Side-chain replacements in a nanobody against an anti-sigma factor antagonist

The target was an anti-sigma factor antagonist from Phycisphaerales, possibly a single domain of the protein: MQMQVIDRPDGLTQIKLIGSLDIGGTGEIDMKFQGAVTSAREHAIVDMTEVDFISSLGMRIFVESAKALKRTDHKLILVGCNANVKTALNHARLEQLMELVDSEEDAMAVLA

The starting binder was a nanobody (VHH): EVQLVESGGGLVQAGGSLRLSCVASGINIGNNLVAWYRQPPGNERDWVATILFEFILYADSVKGRFTVSRDNAKNTLYLQMNSLEPEDTATYYCWDNDNQIWGQGTLVTVSS

Structure prediction before any mutation:
């Protein structure tokens, strides 16, 4: 699992995740992800286009981050989840805490 | 082998209470995202509640009437159902996200 923080000029936090959010992969990025998302006090966009799988532990870091963002009236937006990841998040009903969108354009529309 | 076994269903009068159990084997229920679903006769499975560590979500239709809890020592998830209505009549299932496993279900019938 790799994590990249994408530099943006518009006051948004953008993170790209690459690989599997299984137990091992989530453990590799957990502290960096939460630090990047919660310290900025901005809306967070997570590029999920190269994420293959999400476990319960992977879902936990998104839930904790969404709760932290909500305290400052900010959103967590997941972009480009594949069918398996989207199905898992929907079965857990976590779309109630975060926005799942297909593209960055849709993410910007949610924030407008 | 991962198994989930629901129990505690039965016939109850409107306004009554029941407590359902979901006993897990082959997983540690305290570490996994687990959900309660229900399937009314002749209908699709509907989401009832999700638990992920300390995080709990409820469907609007059951919020305030149903409570999810678990006993990690017994590897058991509970659904306490109060103020039952005829619309709560369904087969209730527990679901484990990481293994994509359903229990066999337990039937709850709420009579007028």
């Amino acid at each position: 699992m790799q994590m990249q923080v994408i530099d943006r000029p518009d006051g948004l936090t953008q993170i790209k995740l690459i690989g599997s959010l299984d137990i091992g992969g989530t453990g590799e990025i957990d502290m960096k992800f939460q630090g990047a998302v919660t310290s900025a006090r901005e809306h967070a966009i997570v590029d999920m286009t190269e994420v293959d799988f999400i476990s319960s532990l992977g879902m936990r870091i998104f839930v904790e981050s969404a709760k932290a963002l909500k305290r400052t009236d900010h959103k967590l937006i997941l972009v480009g989840c594949n069918a398996n990841v989207k199905t898992a998040l929907n079965h857990a009903r976590l779309e109630q805490l975060m926005e799942l969108v297909d593209s960055e354009e849709d993410a910007m529309a949610v924030l407008a | 082998e991962v198994q989930l076994v629901e129990s505690g269903g039965g016939l109850v009068q409107a306004g009554g209470s029941l407590r359902l159990s979901c006993v897990a084997s082959g997983i540690n229920i305290g570490n996994n995202l687990v959900a309660w679903y229900r399937q009314p006769p002749g209908n699709e499975r509907d989401w009832v509640a999700t638990i992920l560590f300390e995080f709990i979500l409820y469907a609007d239709s059951v919020k305030g009437r149903f409570t999810v809890s678990r006993d990690n020592a017994k590897n058991t998830l509970y659904l306490q159902m109060n103020s039952l209505e005829p619309e709560d009549t369904a087969t209730y299932y527990c679901w484990d996200n990481d293994n994509q496993i359903w229990g066999q279900g337990t039937l709850v019938t709420v009579s007028s």

The target site was mostly helical. One stretch offered Ser56, Met59, Arg60, Val63 and Lys67, next to loop residues Phe53 and Ser55; another ran from Asn84 to Leu97 and included His91, Ala92 and Arg93. The nanobody met it with all three CDR loops and framework residues Tyr37 and Trp47. Numbering is sequential along each chain, not by an antibody scheme.

Every structure here was predicted, and every effect rests on a computed score for the interface, not a measurement. Each candidate was built on and compared with the baseline, the best design up to that point.

1. The first replacement was asparagine 32 to arginine, in CDR1, where the asparagine only grazed the target's Ser56. Predicted affinity was essentially unchanged, and the baseline stayed. Arginine also just brushed Ser56, so its length and charge apparently found no partner.

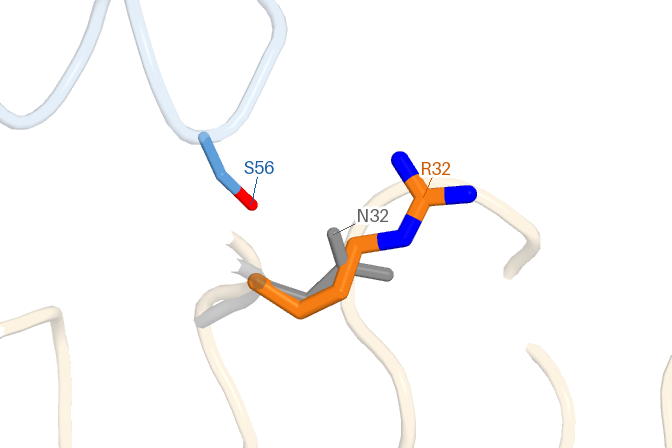
Asparagine 32 to arginine beside target Ser56, with the old side chain in gray, the new one in orange and target residues in blue. Throughout, dashed lines are the polar contacts of just the one model drawn; the discussion ignores those that don't recur across predictions.

2. In CDR2, phenylalanine 53 to tyrosine altered a ring that lay against the target's Arg60. The candidate was level with the baseline by the score and was not adopted. Tyrosine kept the contact, suggesting that the ring did the work and the hydroxyl added little.

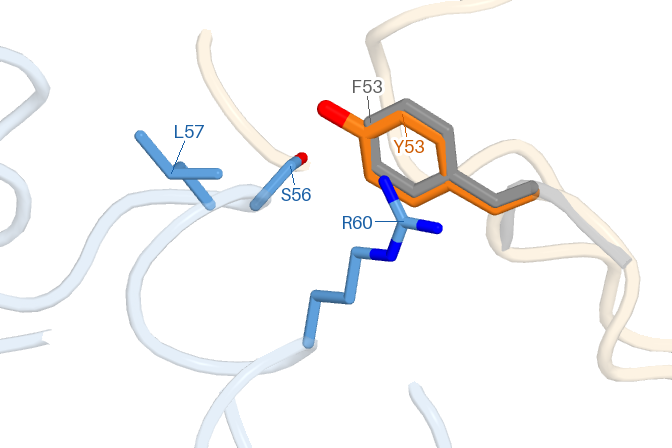
Phenylalanine 53 to tyrosine, with target Ser56, Leu57 and Arg60.

3. This candidate combined leucine 52 to glutamine with phenylalanine 55 to threonine, both in CDR2. The leucine had rested on target Ser56, Met59 and Arg60, and the phenylalanine on Val63, Lys67 and Leu97. Predicted affinity was far lower, and the pair was discarded. No reliable binding arrangement emerged. Making two hydrophobic contacts polar probably cost too much burial, though their shares could not be separated.

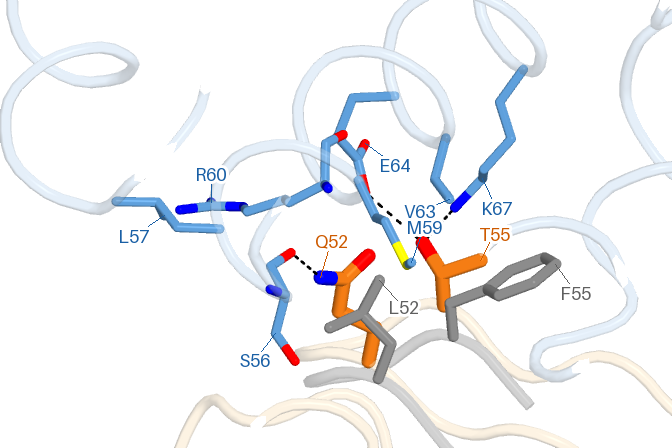
Leucine 52 to glutamine and phenylalanine 55 to threonine, with target Ser56, Met59, Arg60, Val63 and Lys67.

4. Leucine 52 to phenylalanine enlarged the side chain sitting on target Ser56, Met59 and Arg60. The candidate was superior by the score and became the baseline. The ring lay against Met59 and Ala92, perhaps covering more of this nonpolar patch. Its surroundings shifted too: binder Phe53 reached Ser56, Thr50 moved its hydrogen bond from the backbone of Ala92 to that of His91, and Asn97 lost its contact with Met59.

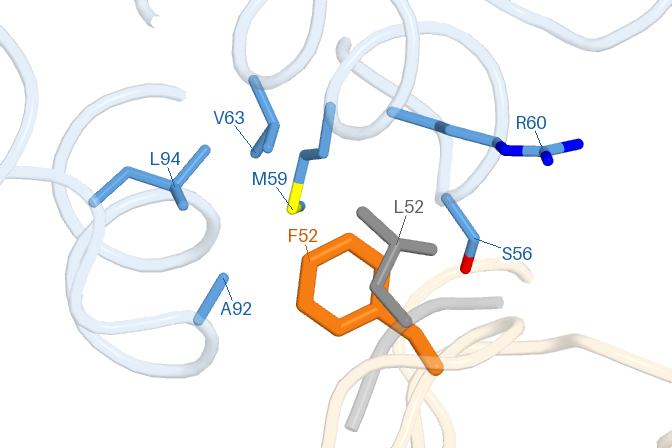
Leucine 52 to phenylalanine, with target Ser56, Met59, Arg60, Val63, Ala92 and Leu94.

5. Next came asparagine 32 to histidine, at the position that lightly touched target Ser56. This candidate was expected to be a much weaker binder and was set aside. The model could not place it on the target with confidence, an effect that so marginal a contact did not explain.

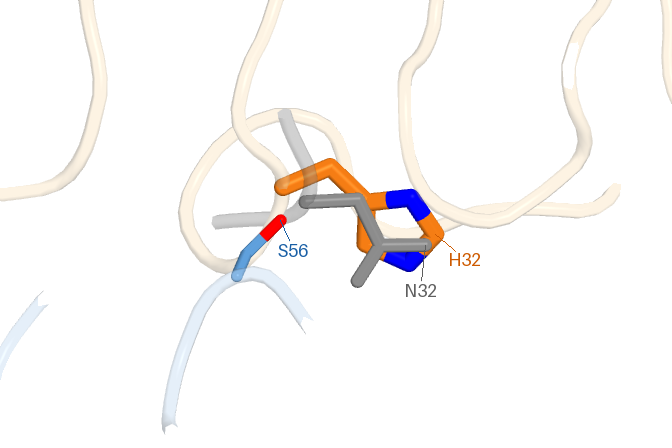
Asparagine 32 to histidine, next to target Ser56.

6. Threonine 50 to glycine in CDR2 was paired with aspartate 98 to tryptophan in CDR3. The threonine had hydrogen-bonded to the target's His91 backbone; the aspartate had lain against Ser55 and Ser56, bonding to both the side chain and backbone of Ser56. By the score the candidate was far inferior, so the baseline stood. Its placement was uncertain. Lost hydrogen bonds, a more flexible backbone or crowding by the indole could each have contributed.

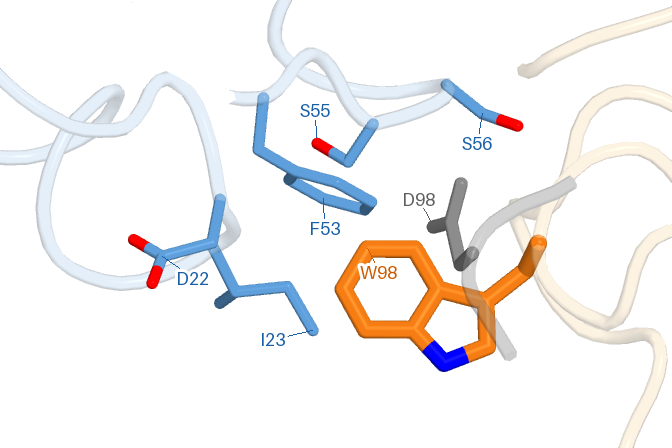
Aspartate 98 to tryptophan, with target Asp22, Ile23, Phe53, Ser55 and Ser56.

7. Asparagine 97 to alanine trimmed a CDR3 side chain that, in this baseline, hydrogen-bonded to the backbone of target Ile54. Predicted affinity was higher, and Ala97 joined Phe52 in the baseline. Alanine only skimmed Met59, but binder Tyr37 and Thr50 regained their original bonds to the backbones of His91 and Ala92, while Phe52 traded Ala92 for Arg60. The smaller residue may have let the nanobody settle better, outweighing the lost bond.

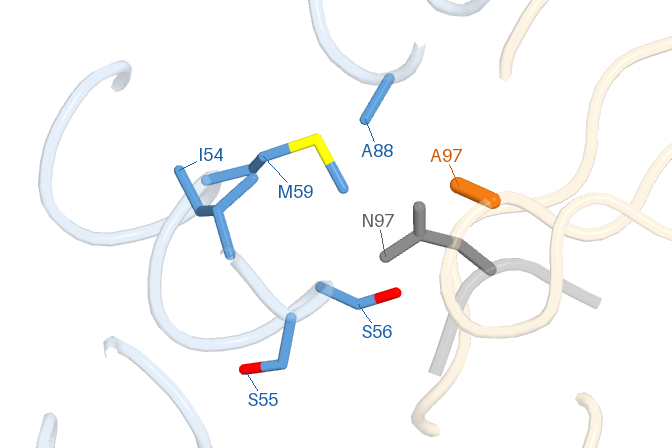
Asparagine 97 to alanine, with target Ile54, Ser55, Ser56, Met59 and Ala88.

8. Asparagine 32 to histidine was now combined with phenylalanine 52 to leucine. The asparagine had grazed target Ser56, and the ring had covered Met59, Arg60, Val63 and Leu94. The candidate was expected to be a stronger binder, and both replacements entered the baseline alongside Ala97. His32 remained a faint contact, Leu52 returned to Ser56, Met59 and Arg60, and binder Phe55 exchanged Glu64 for Leu97. Neither replacement could be credited alone. Each ran against an earlier result, suggesting that their effects depended on the other residues present.

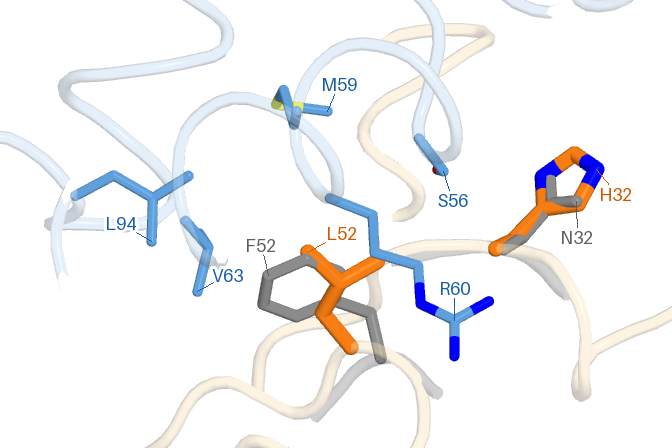
Phenylalanine 52 to leucine and asparagine 32 to histidine, with target Ser56, Met59, Arg60, Val63 and Leu94.

9. Leucine 52 to isoleucine moved the branch point of the side chain resting on target Ser56, Met59 and Arg60. The candidate was inferior by the score, and leucine stayed. Isoleucine kept Met59 and Arg60 but missed Ser56; binder Phe55 lost Leu97, and Gln100 lost Asn84 and Thr87. Branching close to the backbone probably fitted less well, so hydrophobicity alone seemed insufficient.

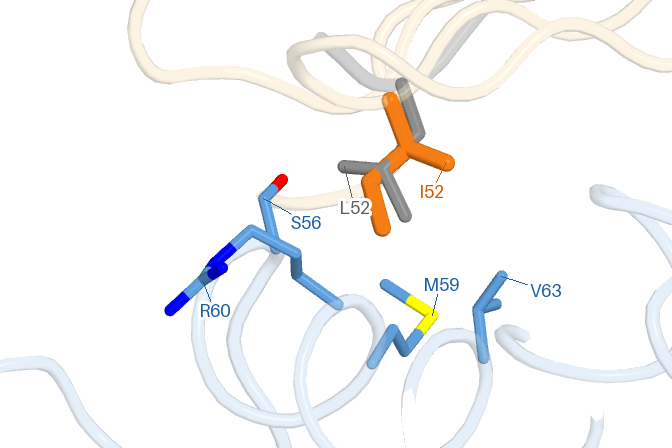
Leucine 52 to isoleucine, with target Ser56, Met59, Arg60 and Val63.

10. Phenylalanine 53 to aspartate put a negative charge in place of the ring against target Arg60. Predicted affinity was lower, and the replacement was dropped. Aspartate did form a salt bridge with Arg60, but binder Leu52 lost Ser56 and Gln100 lost Thr87. An ion pair must compete with water, and this one apparently did not repay the loss of the ring.

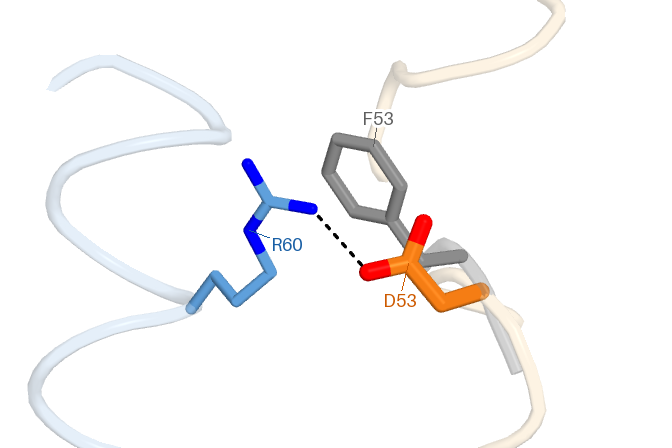
Phenylalanine 53 to aspartate, with target Arg60.

11. Two CDR2 replacements came together: leucine 52 to glutamine and leucine 57 to isoleucine. The former leucine had contacted target Ser56, Met59 and Arg60; the latter had only brushed Ala92, Arg93, Leu94 and Gln96. A much weaker binder was expected, and neither was kept. Gln52 hydrogen-bonded to the Ser56 backbone and retained Arg60 but left Met59, while Ile57 leaned on Arg93 and binder Phe55 lost Lys67. Losing nonpolar contact with Met59 was a plausible cause, although glutamine was not tested alone.

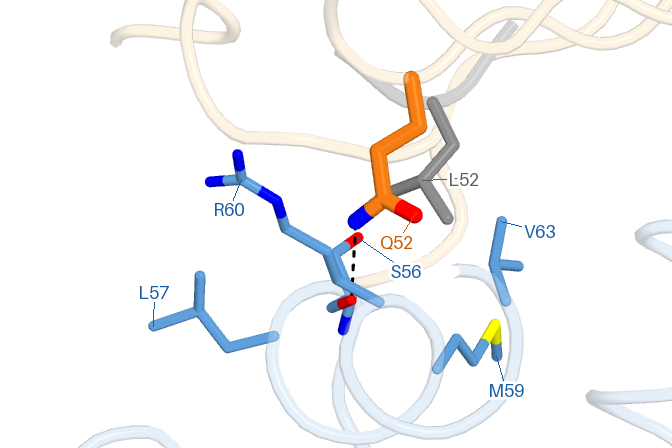
Leucine 52 to glutamine, with target Ser56, Leu57, Met59, Arg60 and Val63.

12. Leucine 57 to glutamate added a charge where the binder lightly touched target Ala92, Arg93, Leu94 and Gln96. The candidate proved inferior by the score and was not retained. Glutamate made no lasting contact, even with Arg93, and binder Phe55 shifted from Lys67 to Leu94. Leucine may have supplied useful nonpolar cover at this edge.

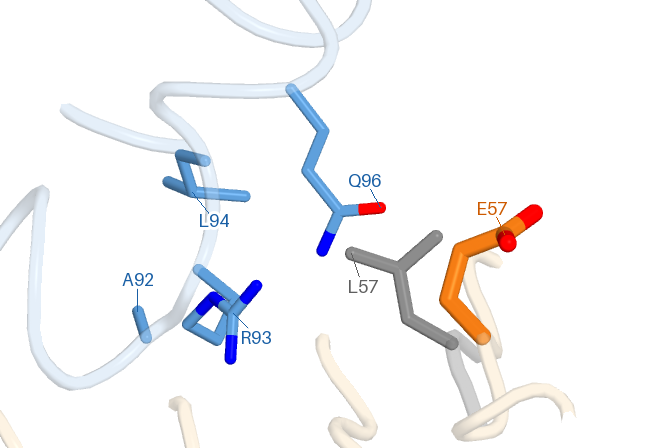
Leucine 57 to glutamate, with target Ala92, Arg93, Leu94 and Gln96.

13. Phenylalanine 53 to methionine exchanged the ring on target Arg60 for a flexible nonpolar chain. Predicted affinity was lower, so the baseline held. Methionine still touched Arg60, and the contacts alone did not explain the drop. A flat ring may suit arginine better, since it can form a cation–π interaction with the guanidinium group.

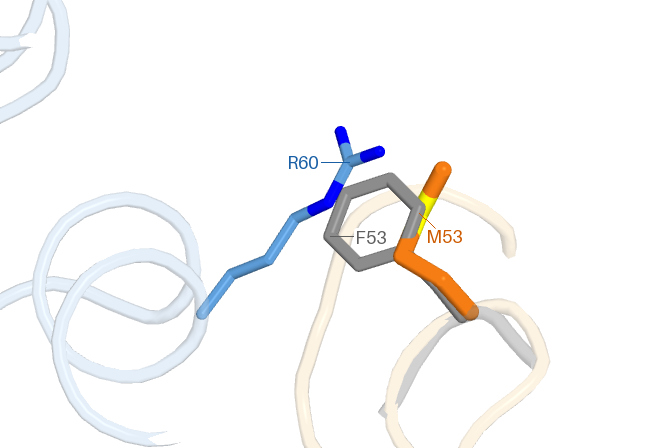
Phenylalanine 53 to methionine, with target Arg60.

14. Phenylalanine 53 to leucine offered target Arg60 a branched aliphatic neighbor instead of the ring. This candidate was expected to be a weaker binder and was rejected. Leucine maintained the contact, though binder Gln100 lost Thr87. With only tyrosine having matched phenylalanine, the likeliest preference here was for an aromatic side chain.

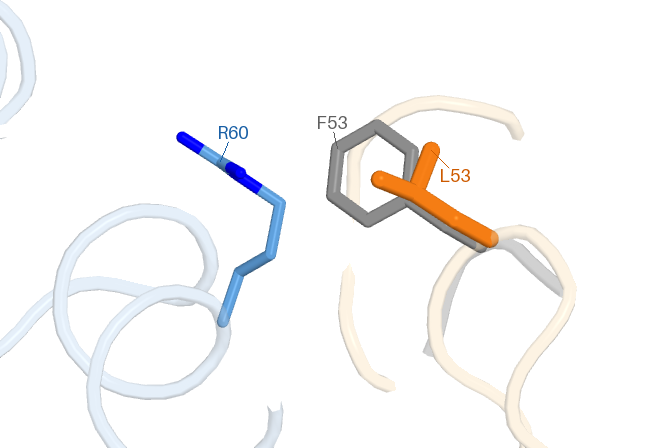
Leucine in place of phenylalanine 53, with target Arg60.

15. Leucine 52 to aspartate placed a carboxylate in the spot bordered by target Ser56, Met59 and Arg60. Predicted affinity was far lower, and leucine remained. Aspartate made only glancing contact with Ser56 and Arg60 and none with Met59, while binder Phe55 lost Lys67 and Leu97. The spot evidently favored nonpolar bulk despite the nearby arginine, and burying a charge was probably costly.

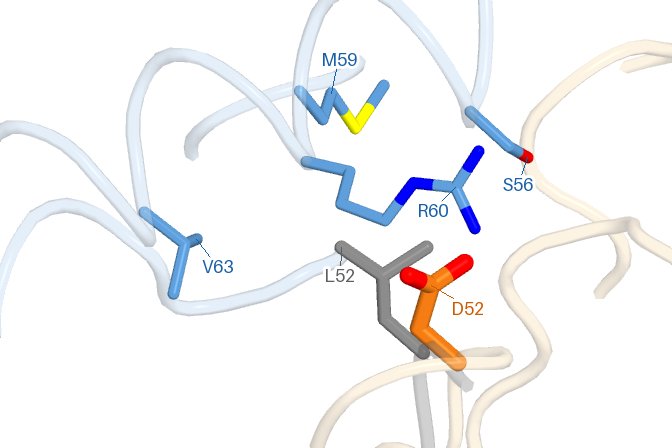
Leucine 52 to aspartate, with target Ser56, Met59, Arg60 and Val63.

16. Threonine 50 to valine swapped a hydroxyl for a methyl in a residue that touched target Ala92 and hydrogen-bonded to its backbone. By the score the candidate was inferior, and it was not carried forward. Valine contacted Ala92 and Arg93 but could not make the bond; binder Leu33 also lost Met59, Trp95 lost Ala88, and Gln100 lost its bond to Asn84. Because the two side chains are similar in shape, the hydroxyl was the likely difference.

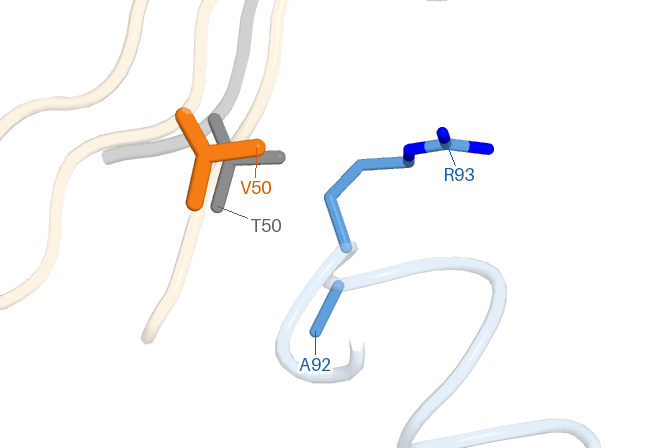
Threonine 50 to valine, with target Ala92 and Arg93.

17. Aspartate 98 to glutamate lengthened the acid that lay against target Ser55 and Ser56 and bonded to the side chain and backbone of Ser56. Predicted affinity was about the same, leaving the baseline in place. Glutamate kept the backbone bond and the Ser55 contact, lost the side-chain bond and reached the target's Phe53. Either carboxylate seemed able to serve at the start of this helix, where backbone amides tend to be free.

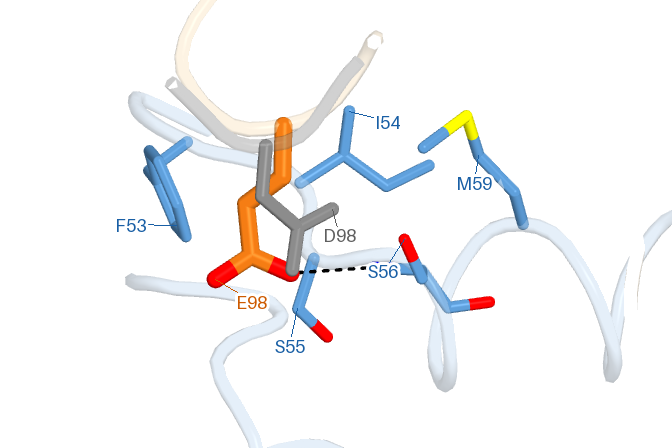
Aspartate 98 to glutamate, with target Phe53, Ile54, Ser55, Ser56 and Met59.

The best design overall was candidate 8: EVQLVESGGGLVQAGGSLRLSCVASGINIGNHLVAWYRQPPGNERDWVATILFEFILYADSVKGRFTVSRDNAKNTLYLQMNSLEPEDTATYYCWDADNQIWGQGTLVTVSS

It differed from the start only by asparagine 32 to histidine and asparagine 97 to alanine. Its interface was modelled with confidence, and its predicted affinity was far higher than the start's, although neither new side chain made more than light contact with the target.

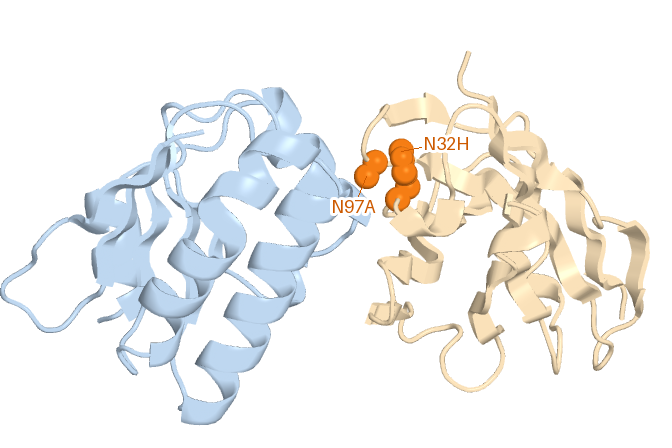
The final complex, with the target in pale blue, the binder in pale orange and the side chains that differ from the start as orange spheres.

The predictions favored a binder whose CDR2 covered the helix bearing target Met59 and Arg60. That meant leucine at binder position 52, or phenylalanine in some backgrounds, and an aromatic ring at 53 against Arg60. Binder Phe55 covered Val63, Lys67 and Leu97, though it was never replaced alone. Polar anchors flanked this patch: a hydroxyl at binder 50 for the Ala92 backbone, and a carboxylate of either length at 98 for Ser56. Binder Leu33, Tyr37, Trp47, Trp95 and Gln100 completed the interface but went untested. Alanine was preferred to asparagine at 97, while histidine at 32 was acceptable only in the right context.

The predictions argued against polar or beta-branched side chains at binder 52, non-aromatic ones at 53, valine at 50, and acids at 52, 53 or 57, however close a target arginine lay.